Designing an antibody Fv against HecA

The surface that this antibody Fv covered on the bacterial hemolysin/hemagglutinin-like protein HecA consisted mostly of loops, with some helix and strand. It offered lysines, an arginine, several acidic side chains and exposed backbone around a glycine.

Target sequence: MKEMAAKVAKKNGWKEVDKDIKSKNVGRKIYTDGKNYYSLDTQHGRFEMQNKRGKHQGEIDMDLNKITNKPADKSGRHDINVK

Starting Fv: VH: QVQLVQSGAEVKKPGSSVKVSCKASGGSIITSDISWVRQAPGQGLEWMGWINPQFGDTNYAQKFQGRVIITADESSNTAYMELNSLKSEDTAVYYCAKEMTAQLIGGKYTWFDVYDIWGQGTMVTVSS VL: DIVLTQTPLSLPVSLGDQASISCRSSQSLLDSKGNNNLHWYLQKPGQSPKLLIYKASNRYSGVPDRFSGSGSGTDFTLKISRVEAEDLGVYFCSQEDEEDIVTFGAGTKLELK

Modelled complex:
């Protein structure tokens, strides 16, 4: 899963987040394209999308197709800490 | 360089609605957030809300919650602000503003949370 | 919401004077990364606002070096070392808080004596 995610990130020009953000989200693999954040869901083999504030916006598969029955989770459980 | 061009001035009656457009050229609208800011005659700047044009997520100032709808259309490279139930105190110039695009510094993206590109403004006059 | 208080509201000057404008925040704007998230805009007569200074002290591209920003936490200053005619207008400070709410100061009008 992590190896596939790294290939997707490289193909799409995503960069891994800096060490400060990594330390605030231990155990999460997180990338950014300068617009949004993408955190790896290793259990389902897809990405959770977050905005610049780290707030969850939905999910995409490894081909970057939106998963239409997985909307933004307002509970904060799928947010990331980017402060 | 991205430029924002807004729709023309409007005169509206109380109780009606207005929808102002904000078209980007020279770059894509989805690269950063778009805010709407208004300025009543002789007054300061009042933030209304922003949109993430890629996902459609919005955040509105409490004063406008329930009256404002901000949308974006990637295919036309245009953002919109709709204000409903207009009152005379809504008479103002309405600006769209694009957030400064994140910079790639040392292989890492850095966000600035500032608005470096502004539309020319759209005068909306609400009078009976 | 974070309140930004600007002083003075009107600042009469002669060309060539130094000018100093204050912005005070109801809460600290210093973030965990050491950035002060206070920004300055200039609105010239009849024009849209333009970004001058971001994160307290950084000049935006094309802004002359006679403009400088300083301060930390709740207390911020914009200085113009030698006022020129194109510097006249209204200066606004601004911030965006942790809940993505943007607020502006009321503005300081820089005008000729």
């Amino acid at each position: 899963m992590k190896e596939m995610a790294a290939k997707v990130a490289k193909k799409n020009g995503w960069k891994e987040v800096d060490k400060d953000i990594k330390s605030k989200n231990v155990g999460r693999k997180i990338y950014t394209d300068g617009k949004n954040y993408y955190s790896l869901d290793t259990q389902h083999g897809r990405f959770e999308m977050q905005n610049k504030r780290g707030k969850h916006q939905g999910e995409i598969d490894m081909d970057l197709n939106k998963i239409t029955n997985k909307p933004a989770d307002k509970s904060g459980r799928h947010d990331i800490n980017v402060k | 360089q991205v430029q924002l061009v807004q729709s023309g001035a409007e005169v509206k009656k109380p109780g009606s609605s207005v929808k102002v457009s904000c078209k980007a050229s020279g770059g894509s609208i989805i690269t950063s957030d778009i805010s709407w800011v208004r300025q009543a005659p002789g007054q300061g700047l009042e933030w209304m809300g922003w949109i993430n044009p890629q996902f459609g997520d919005t955040n509105y100032a409490q004063k406008f919650q329930g009256r404002v709808i901000i949308t974006a259309d990637e295919s036309s490279n245009t953002a919109y602000m709709e204000l409903n139930s207009l009152k005379s105190e809504d008479t103002a110039v309405y600006y769209c503003a694009k957030e400064m695009t994140a910079q790639l510094i040392g292989g890492k993206y850095t966000w600035f949370d500032v608005y470096d590109i502004w539309g020319q403004g759209t005068m909306v006059t609400v009078s009976s | 919401d974070i309140v930004l208080t600007q002083t003075p509201l009107s600042l009469p000057v002669s060309l060539g004077d130094q000018a100093s404008i204050s912005c005070r925040s109801s809460q600290s704007l210093l973030d965990s990364k050491g950035n002060n998230n206070l920004h300055w805009y200039l609105q010239k007569p009849g024009q849209s606002p333009k970004l001058l200074i971001y994160k307290a002290s950084n000049r935006y591209s094309g802004v002359p070096d006679r403009f400088s920003g300083s301060g930390s936490g709740t207390d911020f200053t914009l200085k113009i070392s030698r006022v020129e005619a194109e510097d006249l207008g209204v200066y606004f400070c601004s911030q965006e808080d942790e809940e993505d709410i943007v607020t502006f100061g009321a503005g300081t009008k820089l005008e000729l004596k």

All structures and binding outcomes here were computed, and none was measured. Numbering runs sequentially along each chain. Binder residues are marked VH or VL, and unmarked residues belong to HecA.

At the start, CDR-H3 surrounded Gly34 with VH Ala102, VH Tyr109 and VH Trp111, while VH Phe55 rested on Met49. Acidic residues from both chains paired with Lys52 or Arg53. This design was the first reference.

Round 1 put aspartate in place of VH Ile30, tyrosine in place of VH Phe55, histidine in place of VH Tyr109 and tryptophan in place of VH Asp113. Predicted binding deteriorated sharply. No reliable pose emerged, but losing the salt bridges from VH Asp113 to Lys52 and Arg53 may have contributed.

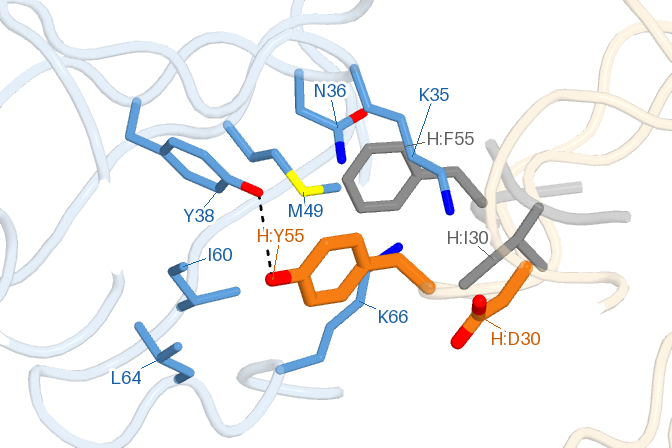
Tyrosine in place of VH Phe55 and aspartate in place of VH Ile30 near Met49 and Lys35, with old side chains gray, new ones orange and target residues blue. Only one of the repeated predictions is pictured each time, with dashes for its possible hydrogen bonds; the text counts only contacts that most of the models share.

In round 2, introducing methionine in place of VH Phe55, serine in place of VH Ala102, lysine in place of VH Tyr109 and alanine in place of VL Asp100 greatly decreased predicted affinity. The pose was uncertain. The edits removed two rings that had lain against HecA and a carboxylate paired with Arg53.

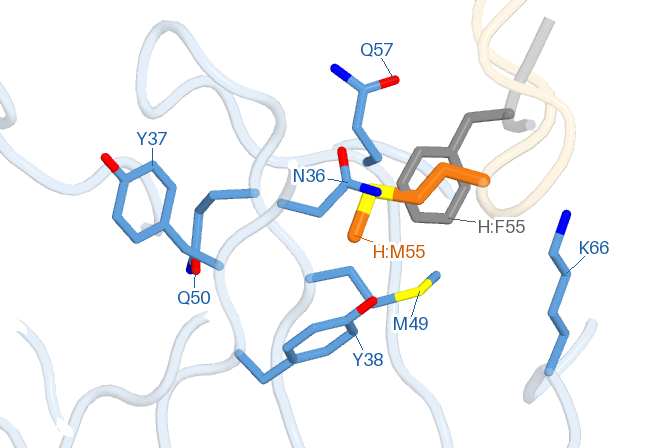
Methionine in place of VH Phe55, near Met49 and Gln57.

Round 3 tried aspartate in place of VH Phe55, tyrosine in place of VL Glu96, glutamine in place of VL Glu98 and glutamate in place of VL Asp100. The computed verdict was essentially unchanged binding, and the reference stayed. VH Asp55 traded packing on Met49 for hydrogen bonds to Asn51 and Gln57. VL Tyr96 held Arg53 by a hydrogen bond instead of a salt bridge, while VL Glu100 paired with both Arg53 and Lys83. Gains and losses apparently balanced.

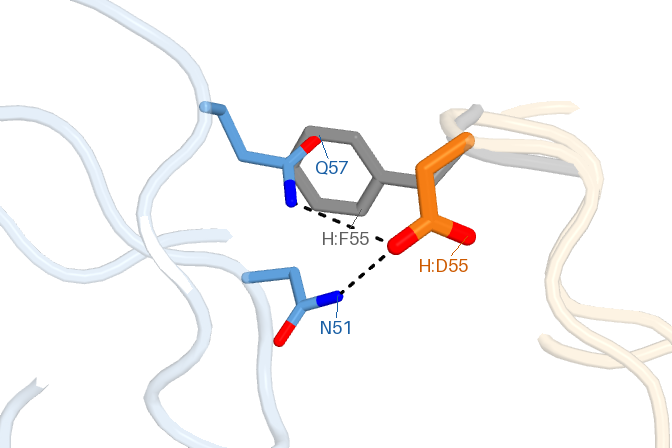
Aspartate in place of VH Phe55 near Asn51 and Gln57, with the old binder laid onto the new pose.

Round 4 brought leucine in place of VH Phe55, asparagine in place of VH Gly107, glutamate in place of VH Trp111 and aspartate in place of VL Ser32. Modelled binding suffered. The leucine still met Met49, but the glutamate lost the tryptophan's hydrogen bond to the Gly34 backbone and its packing against Tyr37 and Lys52. Salt bridges to Arg53 also disappeared, another possible cost.

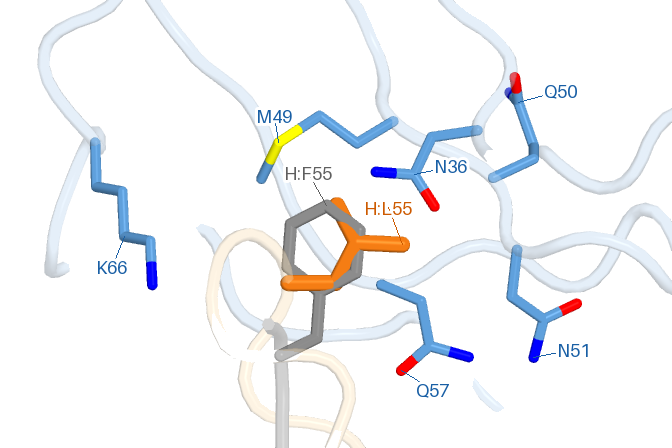
Leucine in place of VH Phe55, among Asn36, Met49, Asn51 and Gln57.

For round 5, with phenylalanine in place of VH Leu104 and arginine in place of VH Tyr109, the computation gave much weaker binding and no dependable pose. The leucine had only grazed Lys15, whereas the tyrosine had covered Thr32, Asp33 and Gly34. A flexible, charged arginine was plausibly a poor substitute for that flat ring.

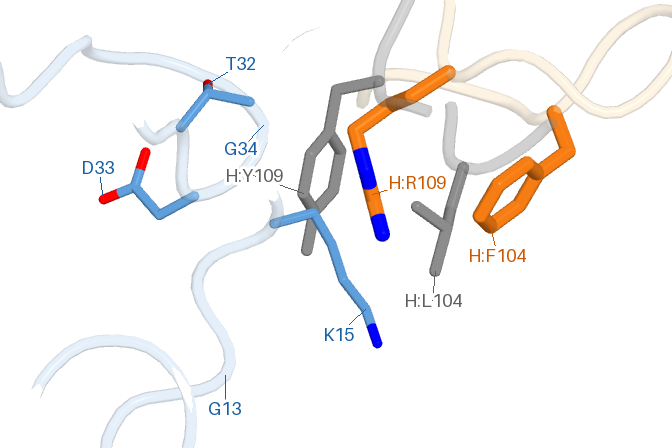
Arginine in place of VH Tyr109 and phenylalanine in place of VH Leu104, near Lys15 and Gly34.

The round 6 mutant carried tyrosine in place of VH Lys108, phenylalanine in place of VH Tyr109, glutamine in place of VH Trp111 and lysine in place of VL Glu96. It was expected to bind far more avidly and became the reference. VH Tyr108 reached Val17 as well as Asp18, VH Phe109 added Lys15 to the old ring's contacts, and VH Gln111 preserved the hydrogen bond to the Gly34 backbone. Elsewhere, VL Ser32 gained hydrogen bonds to Asp20 and Lys24. These gains presumably outweighed VL Lys96, which gave up a salt bridge to Arg53 and sat near the like charge of Lys52.

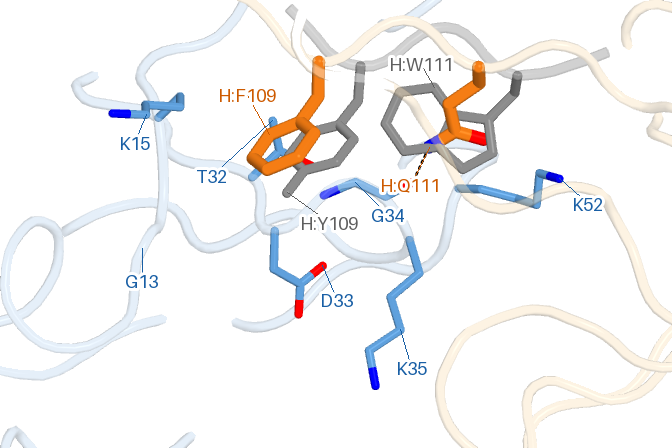
Glutamine in place of VH Trp111 and phenylalanine in place of VH Tyr109, near Lys15, Gly34 and Lys52.

In round 7, after leucine went in place of VH Asp57 and isoleucine in place of VH Phe109, predicted binding deteriorated severely. The complex could not be placed with confidence. Leucine's side chain could not reproduce the aspartate's hydrogen bond to Asn51, and branched isoleucine probably fitted the Gly34 loop less well than a ring.

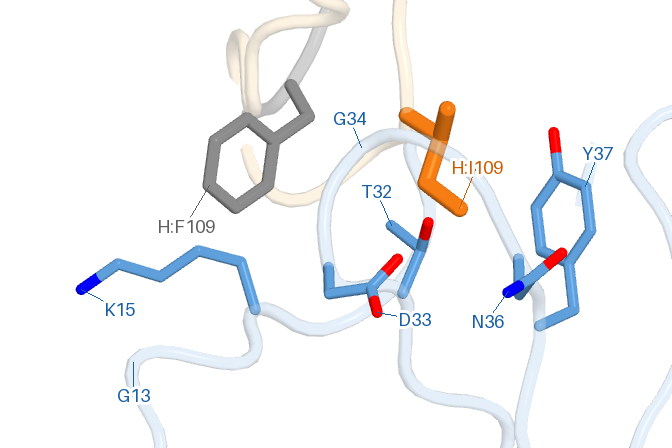
Isoleucine in place of VH Phe109 near Thr32, Asp33 and Gly34, laid onto the earlier pose.

Round 8 introduced aspartate in place of VH Phe109, tyrosine in place of VH Gln111, lysine in place of VL Ser32 and glutamate in place of VL Asp100, which greatly decreased computed affinity. Without a trustworthy pose, the likely suspects were the missing ring and a new positive charge where serine had bonded to Lys24.

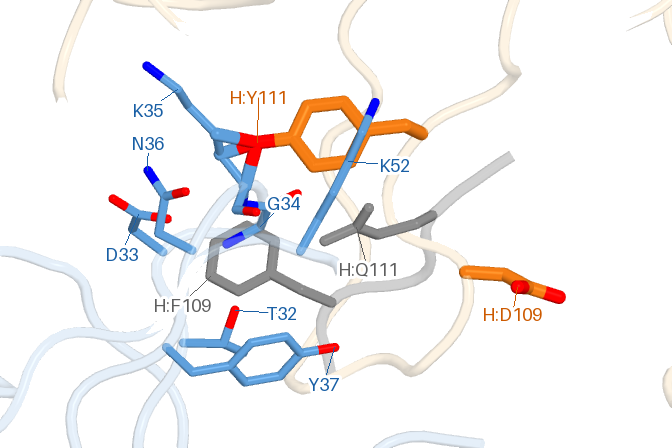
Tyrosine in place of VH Gln111 and aspartate in place of VH Phe109, near Asp33, Gly34 and Lys52.

Round 9 put arginine in place of both VH Thr31 and VH Gly107, threonine in place of VH Tyr108 and glycine in place of VL Ser32. The verdict was much reduced predicted binding. Both arginines merely brushed HecA. Threonine lost Val17, glycine lost the hydrogen bonds to Asp20 and Lys24, and neighbouring VL Lys33 let go of Asp20, suggesting that this whole edge had loosened.

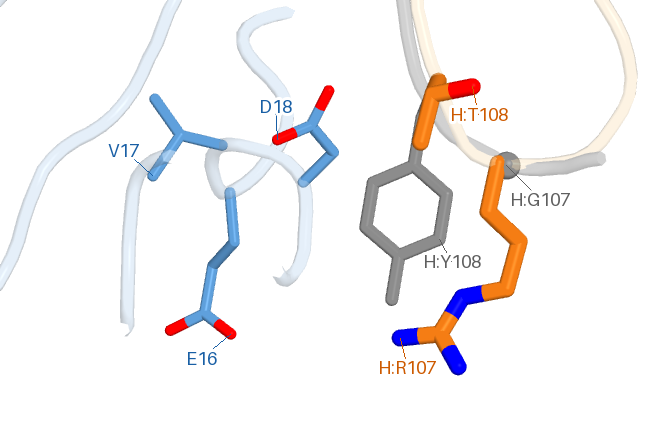
Threonine in place of VH Tyr108 and arginine in place of VH Gly107, near Val17 and Asp18.

Round 10 combined serine in place of VH Asn52, leucine in place of VH Tyr108 and glycine in place of both VH Asp113 and VL Ser32. Modelled binding suffered heavily, and the pose was unresolved. The same edge lost its ring and hydroxyl, and a carboxylate that had paired with Lys52 went too.

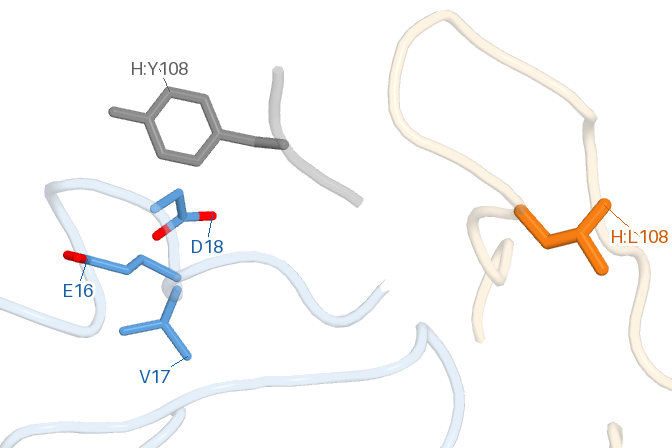
Leucine in place of VH Tyr108 near Val17 and Asp18, laid onto the earlier pose.

For round 11, alanine in place of VH Ile30 and isoleucine in place of VH Phe55 were computed to give far weaker binding. Local contacts explained little, since alanine kept the backbone hydrogen bond to Lys35 and isoleucine still touched Met49, trading Asn36 for Asn51 and Gln57. Lost VL contacts with Asp20, Lys24 and Arg53 hinted at a wider shift.

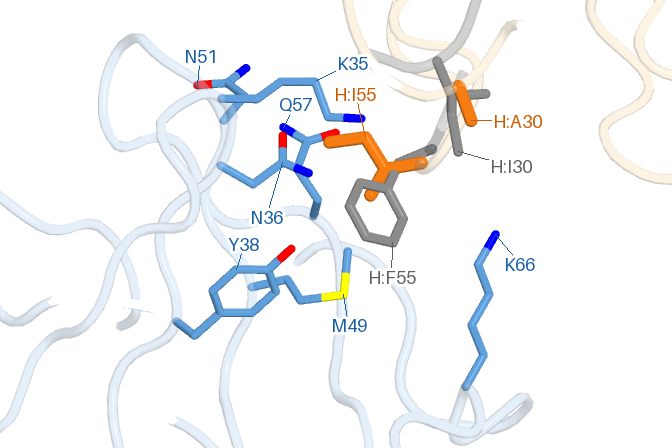
Isoleucine in place of VH Phe55 and alanine in place of VH Ile30, near Lys35, Asn36 and Met49.

The round 12 mutant, with histidine in place of VH Gly107 and threonine in place of VL Ser32, was predicted to bind more avidly and became the reference. Threonine retained a hydroxyl and the bonds to Asp20 and Lys24, while histidine, like glycine, only skimmed Lys15. The benefit may have been indirect, as VH Asp33 and VH Trp50 now engaged Arg53.

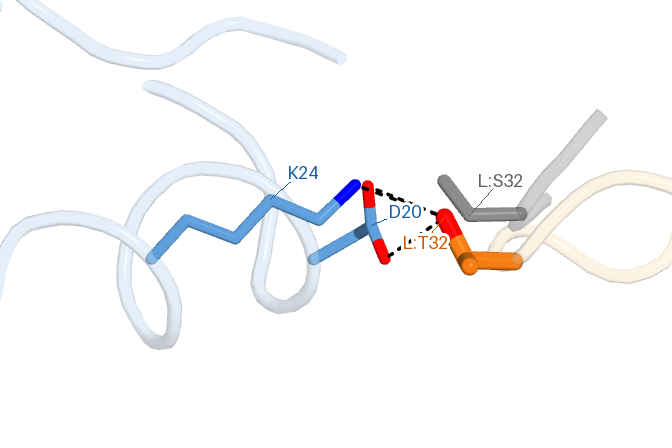
Threonine in place of VL Ser32, beside Asp20 and Lys24.

In round 13, with serine in place of VH Asp57 and leucine in place of VH Glu99, predicted binding deteriorated steeply. No convincing pose was found. The aspartate had made only marginal contact in this reference, so removal of the glutamate's salt bridge to Lys52 seemed the likelier cause.

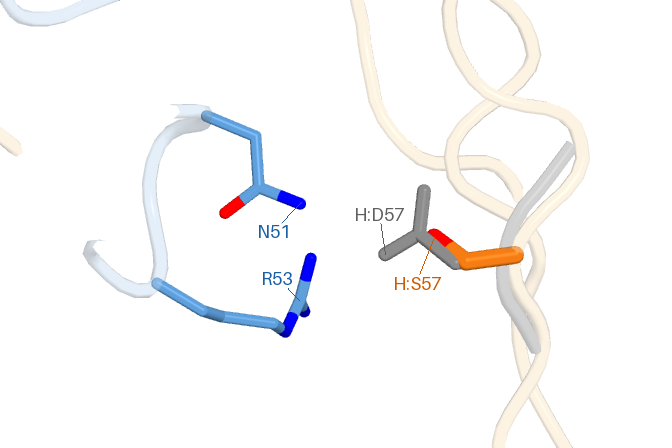
Serine in place of VH Asp57 near Asn51 and Arg53, laid onto the earlier pose.

Introducing serine in place of VH Asp113 and threonine in place of VL Asp100 in round 14 strongly decreased expected affinity. Serine gained a hydrogen bond to Lys52, but threonine, although still against Arg53, lost the salt bridges to Arg53 and Lys83. Neutral polar groups apparently could not replace charge on this basic patch.

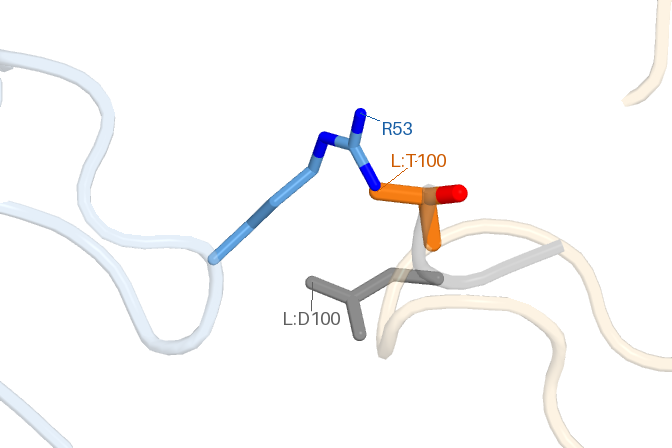
Threonine in place of VL Asp100 beside Arg53, with the old binder laid onto the new pose.

Round 15 tried aspartate in place of VH Glu99, leucine in place of VH Phe109, aspartate in place of VL Thr32 and glutamate in place of VL Asp100. The modelled verdict was greatly reduced binding. VH Asp99 kept its bridge to Lys52, and VL Glu100 paired with Lys52 instead of Arg53 and Lys83. Leucine lost contact with HecA's Thr32, while VL Asp32 replaced hydrogen bonds with a probably repulsive charge beside Asp20.

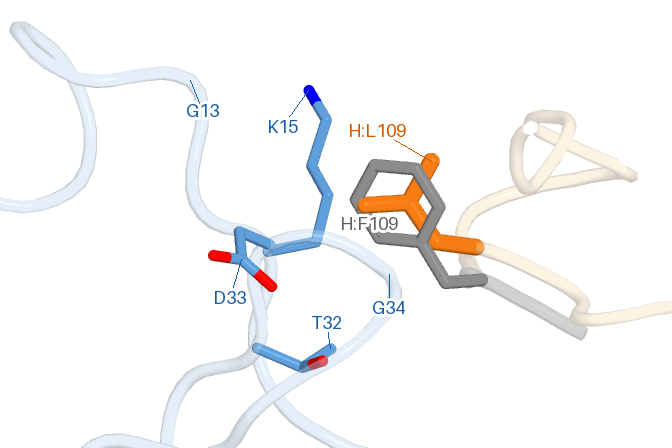
Leucine in place of VH Phe109, near Lys15, Thr32, Asp33 and Gly34.

Round 16 brought lysine in place of VH Asn52, tyrosine in place of VH Asp57, isoleucine in place of VH Leu104 and leucine in place of VH His107. Predicted binding suffered badly. The pose was too uncertain to interpret, although making CDR-H2 more positive near Arg53 could have caused repulsion.

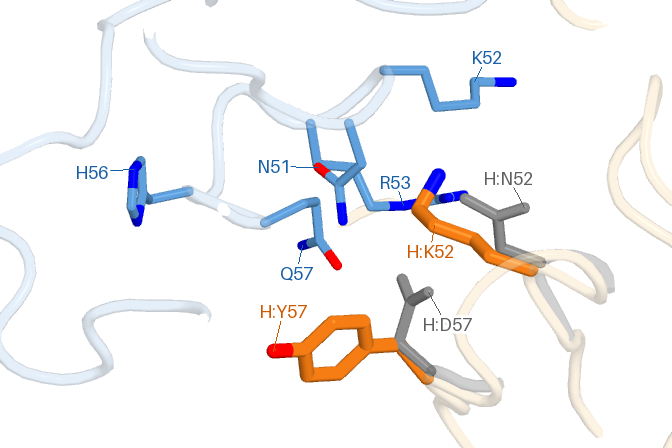
Tyrosine in place of VH Asp57 and lysine in place of VH Asn52 near Asn51 and Arg53, laid onto the earlier pose.

For round 17, aspartate in place of VH Asn52 and isoleucine in place of VL Glu98 gave tighter computed binding, and both were kept. Where asparagine had scarcely reached Asn51 and Arg53, aspartate formed a salt bridge with Lys35. Isoleucine, like the glutamate, only grazed Lys83, so the new charge pair was the more plausible explanation, though it was not tested alone.

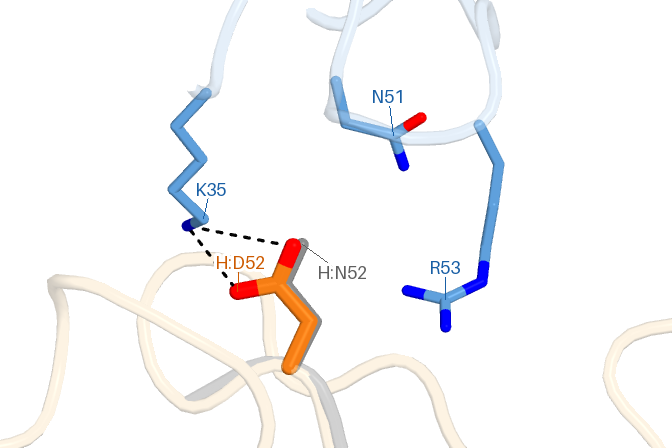
Aspartate in place of VH Asn52, near Lys35, Asn51 and Arg53.

The best design overall combined the edits of rounds 6, 12 and 17 and was predicted to bind far better than the start.

Final Fv: VH: QVQLVQSGAEVKKPGSSVKVSCKASGGSIITSDISWVRQAPGQGLEWMGWIDPQFGDTNYAQKFQGRVIITADESSNTAYMELNSLKSEDTAVYYCAKEMTAQLIGHYFTQFDVYDIWGQGTMVTVSS VL: DIVLTQTPLSLPVSLGDQASISCRSSQSLLDTKGNNNLHWYLQKPGQSPKLLIYKASNRYSGVPDRFSGSGSGTDFTLKISRVEAEDLGVYFCSQKDIEDIVTFGAGTKLELK

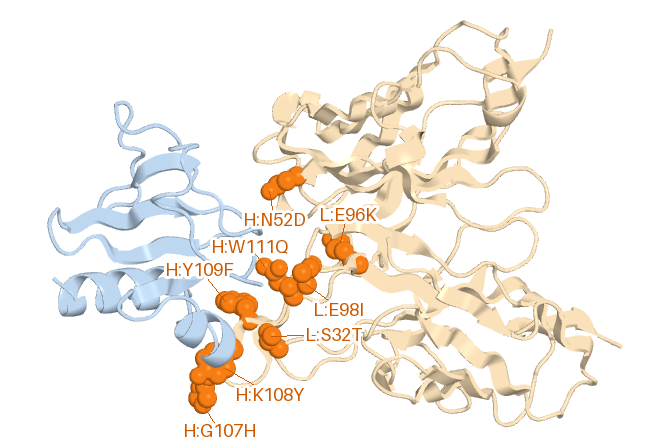
The final complex, with HecA pale blue, the Fv pale orange and side chains that differ from the start as orange spheres.

Because edits always came in groups, the preferences at each position remained inferences. In CDR-H3, the predictions favored phenylalanine or tyrosine at VH 109 over the Gly34 loop, tyrosine at VH 108 against Val17 and Asp18, and a hydrogen bond donor at VH 111 for the Gly34 backbone. They favored acids at VH 33, VH 52, VH 99, VH 113 and VL 100 facing Lys35, Lys52, Arg53 and Lys83, and a small hydroxyl side chain at VL 32 between Asp20 and Lys24. Phenylalanine at VH 55 covered Met49, although aspartate was tolerated in one combination. The predictions disfavored designs that put a charged or aliphatic residue at VH 109, removed the hydroxyl at VL 32, or neutralized VH Glu99 or VL Asp100.